# Nanobody mutations at the strands of a cation transporter

A methionine begins the target chain and marks one end of a binding site made mostly of β-strands. The target is a cation transporter from the Bacteroidota/Chlorobiota group, possibly a single domain of it, and the binder is a 126-residue nanobody. All structures and binding effects here are computed, not measured.

Target sequence: MTEILSISGMSCQGCVASVQKAISRLPVEKAEVEIGKAMVEFDESKVTHHQLVEVIEDAGFEVAATW

Starting nanobody: QVQLVESGGGLVQAGDSLRLSCAASGRTDSINIMAWFRQAPGKEREFVAAIVWVFGNTYYADSVRGRFTISKDNAKNTVNLRMNSLKSEDTAIYYCAASNRGRVDYYREEGFYNYWGQGTQVTVSS

The predicted pose of the binder on its target:
């Protein structure tokens, strides 16, 4: 599956790198990160939405509620 | 709230090209993906093309791949559909759609899109 996450608290390229590193702790297939957004491709049986939110928030950022 | 307005429809001959535009206004920062759908007379509305707003990935229905190109203009908050080599079977009302939802792998599904334009008629004569 492919999911776009809206992320607040990202103000610089260092923040982009931190989010990228946080996501890389999970066995995702692909991740692209820009200021305010991440697009993550993953297998639902290996990675959950909750886990993605957790690793990003542990890194100090906030994932916006999905619509 | 997001408002979408299509333009560029009209009557053309088979083999011609046409360019549709969709202007987005309102809370456009919430948009994750935009798409074009079309509805021919007597048929269900079908997916044509989509573009992921921030990351730029594009997707196409098999029936238009190679002939149509979807693109975006960030400065104007617009999405364009360039339609080349038009055929009579491309005759339809073309709708612009947008979604603020995260599950963008659902881009082919009509129900995935939260916002819809009024539609613009494209008629291709032989």
């Amino acid at each position: 599956m492919t999911e776009i996450l809206s992320i607040s608290g990202m103000s610089c390229q260092g923040c982009v790198a931190s989010v990228q590193k946080a996501i890389s702790r999970l066995p995702v297939e692909k991740a692209e990160v820009e200021i305010g957004k991440a697009m993550v491709e993953f297998d639902e049986s290996k990675v959950t939405h909750h886990q993605l939110v957790e690793v990003i928030e542990d890194a100090g950022f906030e994932v916006a509620a999905t619509w | 709230q997001v408002q979408l307005v299509e333009s560029g429809g009209g009557l053309v001959q088979a083999g011609d090209s046409l360019r549709l535009s969709c202007a987005a206004s309102g809370r456009t920062d919430s948009i994750n993906i935009m798409a074009w759908f079309r509805q021919a007379p007597g048929k269900e509305r079908e997916f044509v093309a989509a573009i992921v707003w921030v990351f730029g990935n594009t997707y196409y229905a098999d029936s238009v791949r190679g002939r149509f190109t979807i693109s975006k203009d960030n400065a104007k908050n617009t999405v364009n559909l360039r339609m080349n080599s038009l055929k009579s079977e491309d005759t339809a009302i073309y709708y612009c759609a947008a979604s603020n939802r995260g599950r963008v792998d659902y881009y082919r599904e009509e129900g995935f899109y939260n916002y819809w334009g009024q539609g613009t008629q494209v008629t291709v004569s032989s």

Numbering is sequential along each chain, with no antibody scheme. In the starting model, binder Gly102 and Val104 in CDR3 make backbone hydrogen bonds with target Ile4 and Thr2. CDR2 meets the target between Glu32 and Met39, and CDR1 reaches target Ile4 and Lys37. Each candidate is built on the baseline, the best design so far.

## F55Y, R101S, R103K

Predicted affinity following these mutations decreases sharply from the starting baseline. Binder Phe55 normally lies against target Glu32 to Glu34 and Lys37 to Met39, Arg103 forms a salt bridge with target Glu44, and Arg101 grazes target Trp67. Tyrosine's hydroxyl may fit poorly in the Phe55 site, but the candidate has no reliable pose to show this.

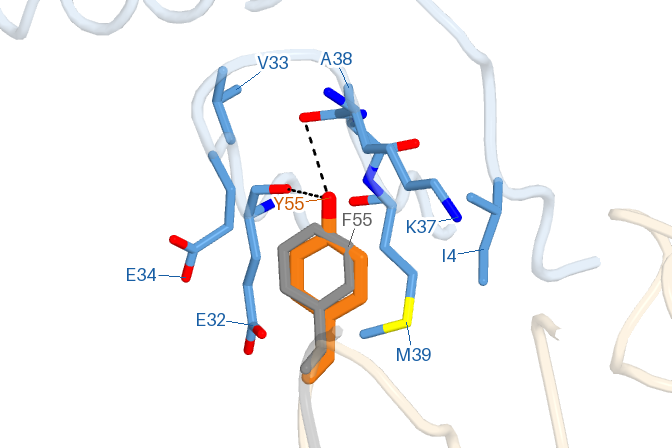
F55Y beside target Glu32 to Glu34 and Lys37 to Met39, with the old side chain gray, the new one orange and target residues blue. Only one of the repeated predictions is pictured each time, with dashes for its possible hydrogen bonds; the description keeps to bonds found in a majority of the models.

## F55M, N100H, G102E

This set seems to hurt predicted binding, and the binder's placement becomes uncertain. Flexible methionine replaces the flat ring at binder position 55, while glutamate adds charge where the backbone pairs with target Ile4. Either could be costly, whereas binder Asn100 has no stable contact to lose.

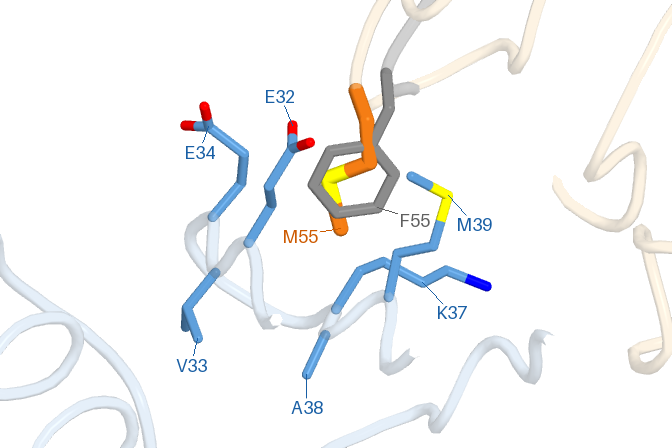
F55M with target Glu32 to Glu34 and Lys37 to Met39.

## N32D, R103F, D105L

For this variant, modelled binding probably deteriorates. In the baseline, binder Asn32 hydrogen-bonds to target Lys37, Arg103 pairs with target Glu44, and Asp105 bonds to the backbone of target Thr2. Phenylalanine and leucine side chains cannot make such polar contacts, though no dependable pose shows what takes their place.

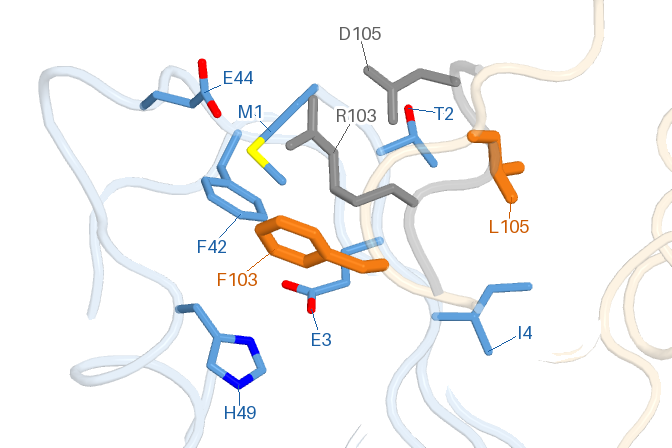
R103F and D105L laid onto the baseline pose, near target Met1, Thr2 and Glu44.

## R27P, N32Y, R103Q

The computed verdict is a loss, with no settled pose. Tyrosine may be too bulky for binder position 32, beside target Ile4 and Lys37, and glutamine removes the charge facing target Glu44. Binder Arg27 has no lasting contact, but proline could reshape CDR1.

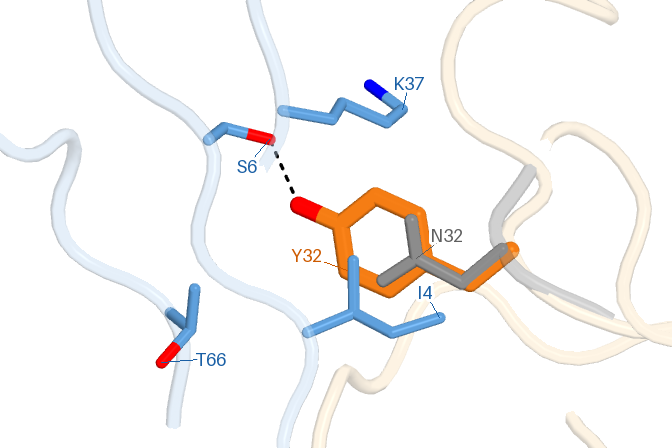
N32Y with target Ile4, Ser6, Lys37 and Thr66.

## V52I, N100S, R103H

Predicted affinity increases, and this candidate becomes the baseline. Binder Ile52 keeps valine's contact with target Met39 and also reaches target Ile4. Binder His103 rests against target Met1 and Glu3 without the Glu44 salt bridge, so that bridge appears dispensable. Binder position 100 stays off the interface, and the credit cannot be assigned to one mutation.

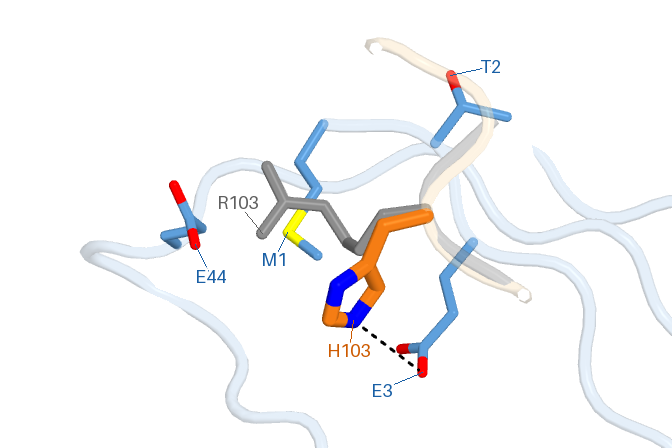
R103H with target Met1, Thr2, Glu3 and Glu44.

## I31R, F55E, N57W

These mutations seem to hurt predicted binding badly, leaving no trustworthy pose. Binder Ile31 and Asn57 only skim the target in the baseline. The likelier cause is F55E, which removes the ring and brings a negative charge toward target Glu32 and Glu34.

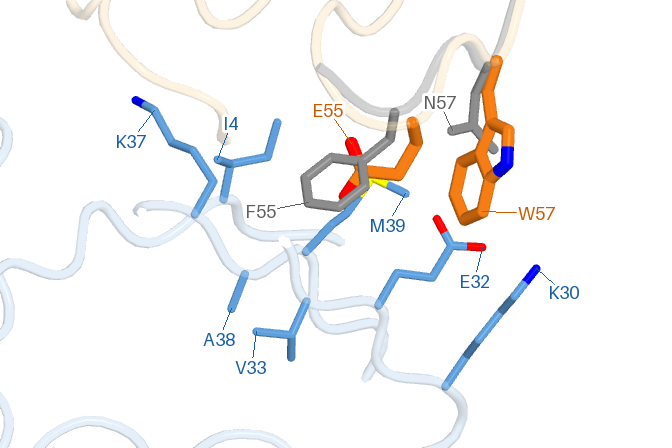
F55E and N57W laid onto the baseline pose, near target Lys30, Glu32 and Met39.

## S30T, G102M, H103V

Modelled binding probably persists about unchanged, so the baseline stays. Binder Met102 keeps the backbone bond to target Ile4 and adds packing against target Glu3, Leu5, His49 and Thr66. Binder Val103 touches the same residues as histidine, while target Lys37 loses a faint contact with binder position 30 and gains one with Val54. The contacts do not explain why the extra packing brings no net benefit.

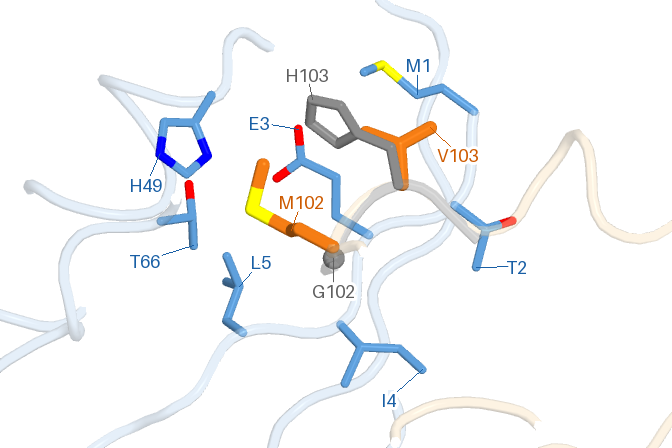
G102M and H103V with target Met1 to Leu5, His49 and Thr66.

## F55V, N57Q, R101Y

The prediction is a large loss, and the binder cannot be placed reliably. Valine is hydrophobic but probably too short to cover the target surface under binder Phe55. Binder Asn57 and Arg101 have only marginal contacts to give up.

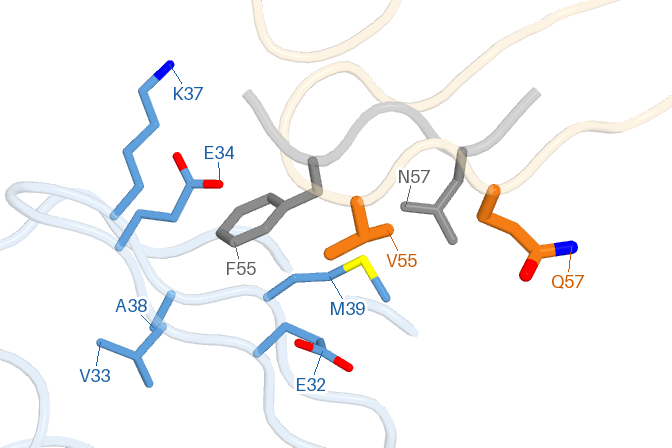
F55V and N57Q with target Glu32 to Glu34 and Lys37 to Met39.

## R101L, H103Y, N114Q

Predicted affinity is roughly maintained, and the mutations are not kept. Binder Tyr103 lies against target Met1 and Glu3 as histidine does, suggesting a tolerant position. Binder position 101 trades a glancing contact with target Trp67 for one with Thr66, and position 114 stays out of steady contact.

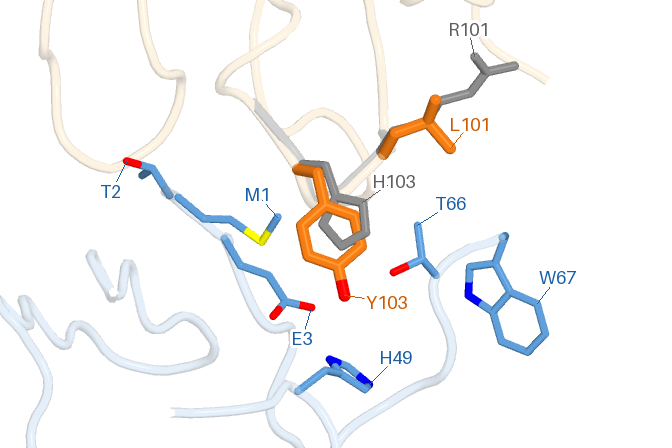
H103Y and R101L with target Met1, Glu3, Thr66 and Trp67.

## I31Q, I52A, H103I

This combination seems to hurt computed binding severely. Alanine shortens the binder side chain that reaches target Ile4 and Met39, isoleucine replaces the ring beside target Met1 and Glu3, and glutamine alters a residue grazing target Lys37. Without a credible pose, the cause remains open.

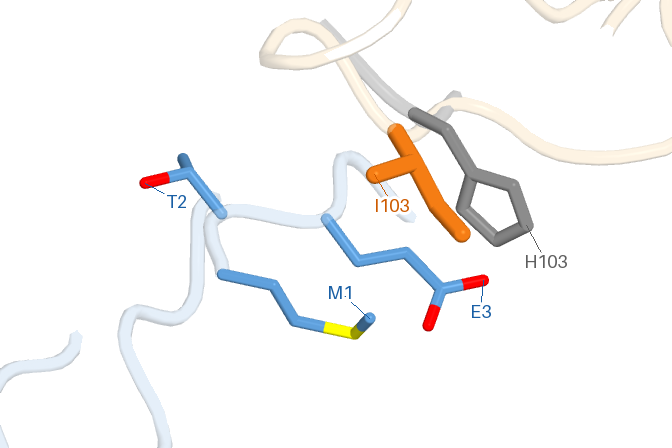
H103I with target Met1, Thr2 and Glu3.

## S30T, I52A, G102M

For this variant, modelled binding probably improves, and all three mutations enter the baseline. Binder Met102 again packs against target Glu3, Leu5, His49 and Thr66, which glycine cannot do, and Thr30 brushes target Lys37 as serine does. Binder Ala52 loses its contacts, but Phe55 now reaches target Ile4.

I52A is therefore not always harmful. Since S30T and G102M are neutral alongside Ile52 and Val103, the benefit appears to depend on the combination.

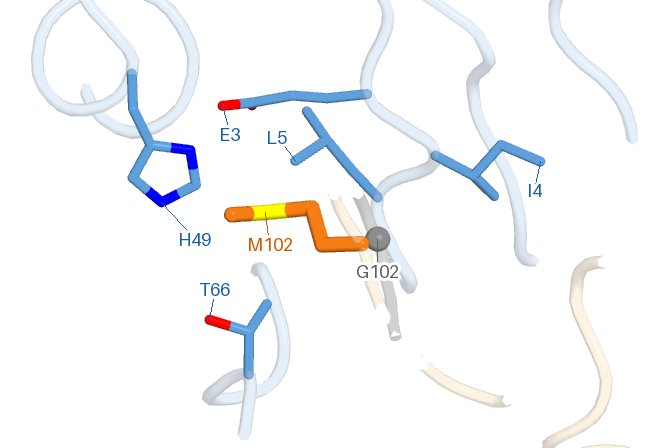
G102M with target Glu3, Ile4, Leu5, His49 and Thr66.

## D29E, F55I, Y115T

Against the new baseline, predicted affinity decreases steeply. Binder Ile55 keeps target Glu32 and Met39 and picks up target Lys30, but loses the rest of the ring's footprint. New backbone hydrogen bonds from binder Glu29 and Ile31 to target Lys37, and extra packing by binder Val54, apparently fail to compensate. Binder position 115 remains off the interface.

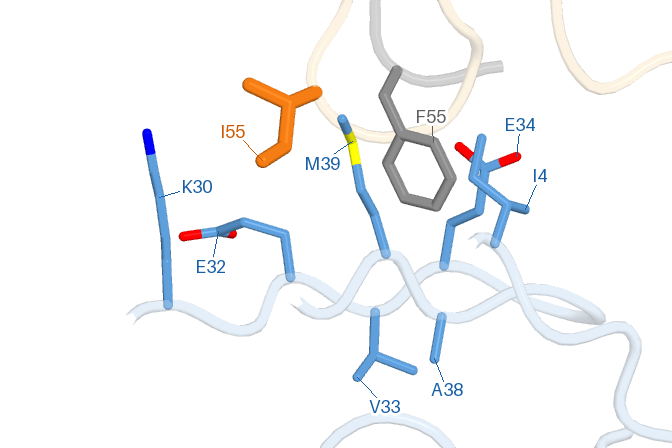
F55I with target Ile4, Lys30, Glu32 to Glu34 and Met39.

## N32T, R101F, M102T

These changes seem to hurt predicted binding greatly. Binder Thr32 still touches target Ile4 but lacks the hydrogen bond to Lys37. Binder Thr102 keeps the backbone pairing yet contacts only target Ile4, and His103 no longer packs against target Glu3. These losses plausibly outweigh additions such as binder Phe101 meeting target Trp67.

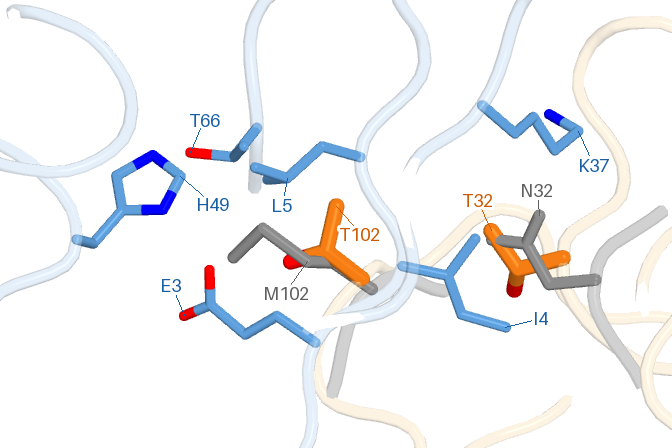
M102T and N32T with target Glu3 to Leu5, Lys37, His49 and Thr66.

## V54S, M102G, H103R

The computed verdict is a heavy loss. Binder Gly102 retains only its backbone bond, Arg103 keeps target Met1 but loses Glu3, and Ser54 exchanges packing against target Glu34 for a hydrogen bond. Binder Asp105 also loses its hydrogen bonds to target Thr2, suggesting a general loosening of CDR3.

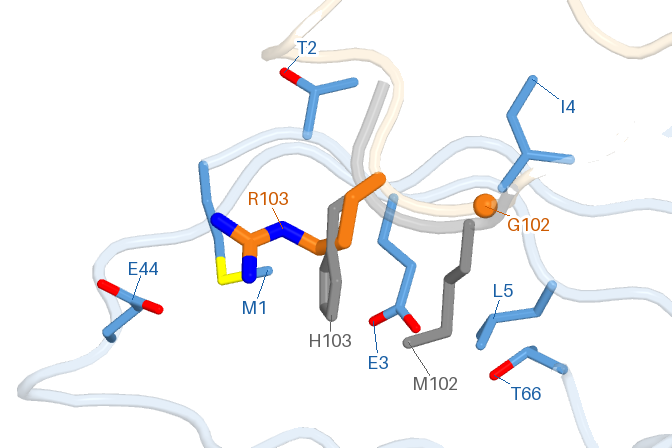
M102G and H103R with target Met1 to Leu5, Glu44 and Thr66.

## N32L, D105S, N114D

Modelled binding probably deteriorates a great deal, and no clear pose emerges. Leucine cannot reproduce the hydrogen bond from binder Asn32 to target Lys37, and serine may be too short to replace Asp105 at target Thr2. Binder Asn114 has no regular partner on the target.

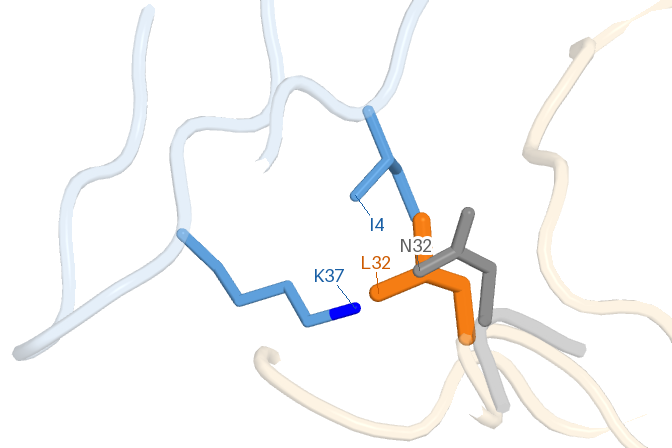
N32L laid onto the baseline pose, near target Ile4 and Lys37.

## N32W, D105I, N114M

The predicted result is a large loss, again without a reliable pose. Hydrophobic side chains replace binder Asn32 and Asp105, so forfeiting their hydrogen bonds to target Lys37 and Thr2 is a plausible cause.

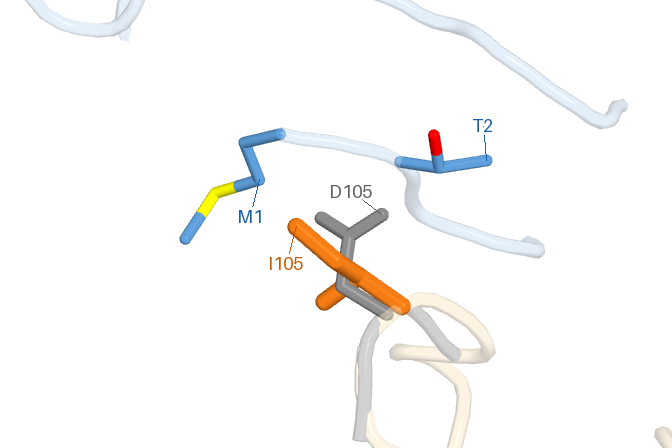
D105I with target Met1 and Thr2.

## M34V, S100T, H103V

Predicted affinity increases, and the candidate becomes the baseline. Binder Val103 keeps target Met1 but gives up Glu3, and Asp105 loses a hydrogen bond to target Thr2 while retaining the one to its backbone. Binder positions 34 and 100 have no stable contact before or after, so the contacts do not explain the gain.

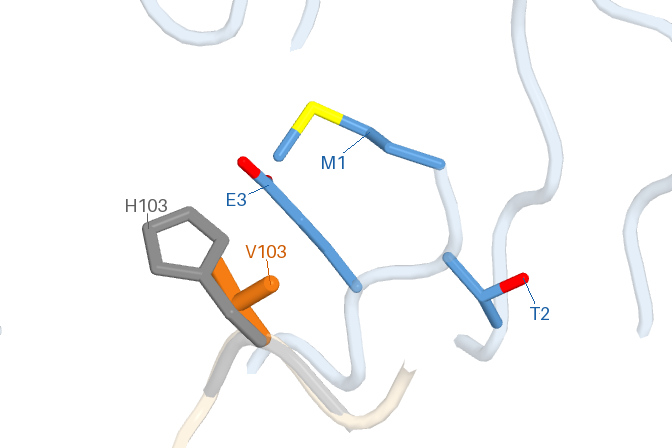
H103V with target Met1, Thr2 and Glu3.

## I31V, N32K, F55L

This set seems to hurt computed binding severely, leaving the pose unresolved. Binder Lys32 may repel target Lys37, asparagine's former partner, and Leu55 lacks phenylalanine's broad face. Binder Ile31 has only a faint contact at stake.

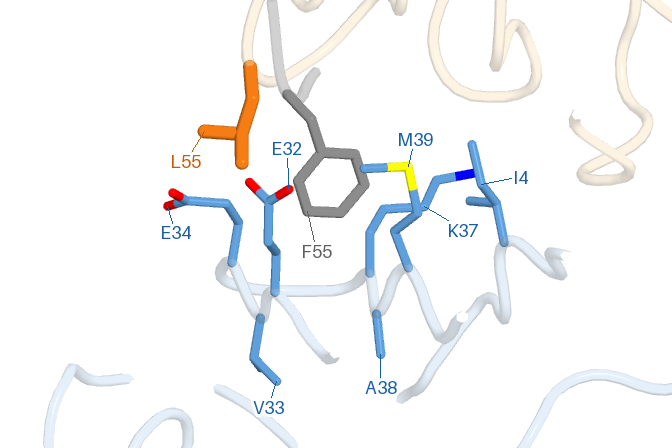
F55L laid onto the baseline pose, near target Ile4, Glu32 to Glu34 and Lys37 to Met39.

## S30T, M34V, V52A, N100T, G102M and R103V together

The best design overall is the M34V, S100T, H103V candidate, which carries these six changes from the start. Its predicted binding is far better than the starting nanobody's, and its interface is modelled with moderate confidence.

Final nanobody: QVQLVESGGGLVQAGDSLRLSCAASGRTDTINIVAWFRQAPGKEREFVAAIAWVFGNTYYADSVRGRFTISKDNAKNTVNLRMNSLKSEDTAIYYCAASTRMVVDYYREEGFYNYWGQGTQVTVSS

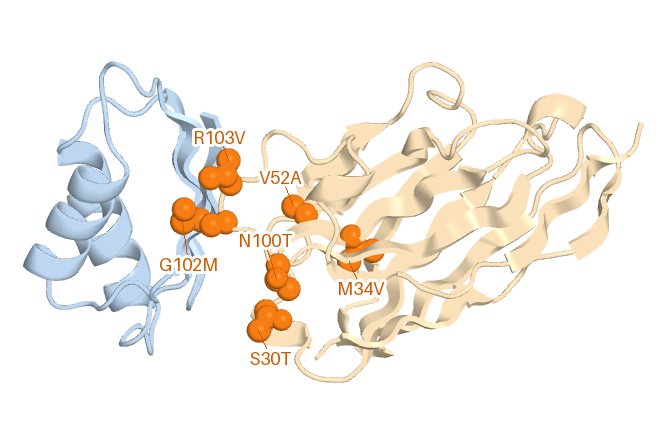
The whole final complex, with the target pale blue, the binder pale orange and side chains that differ from the start as orange spheres.

## What this target wants from a binder

Every candidate combines mutations, so preferences at single positions are inferences. The predictions favor phenylalanine at binder position 55, spread across target Ile4, Glu32 to Glu34 and Lys37 to Met39, with binder Val54 alongside. They also favor compact hydrogen-bonding side chains: Asn32 for target Lys37, and Asp105 for target Thr2.

In CDR3, the favored designs pair the backbone of binder positions 102 and 104 with target Ile4 and Thr2, where Val104 also packs. In a suitable combination, a long, uncharged methionine at 102 adds reach to target Glu3, Leu5, His49 and Thr66. Binder position 103 accepts several side chains against target Met1 and needs no salt bridge, while position 52 can be small.

The predictions argue against replacing binder Phe55, even with tyrosine or leucine, against giving up Asn32 or Asp105, and against shortening Met102 once it is in place.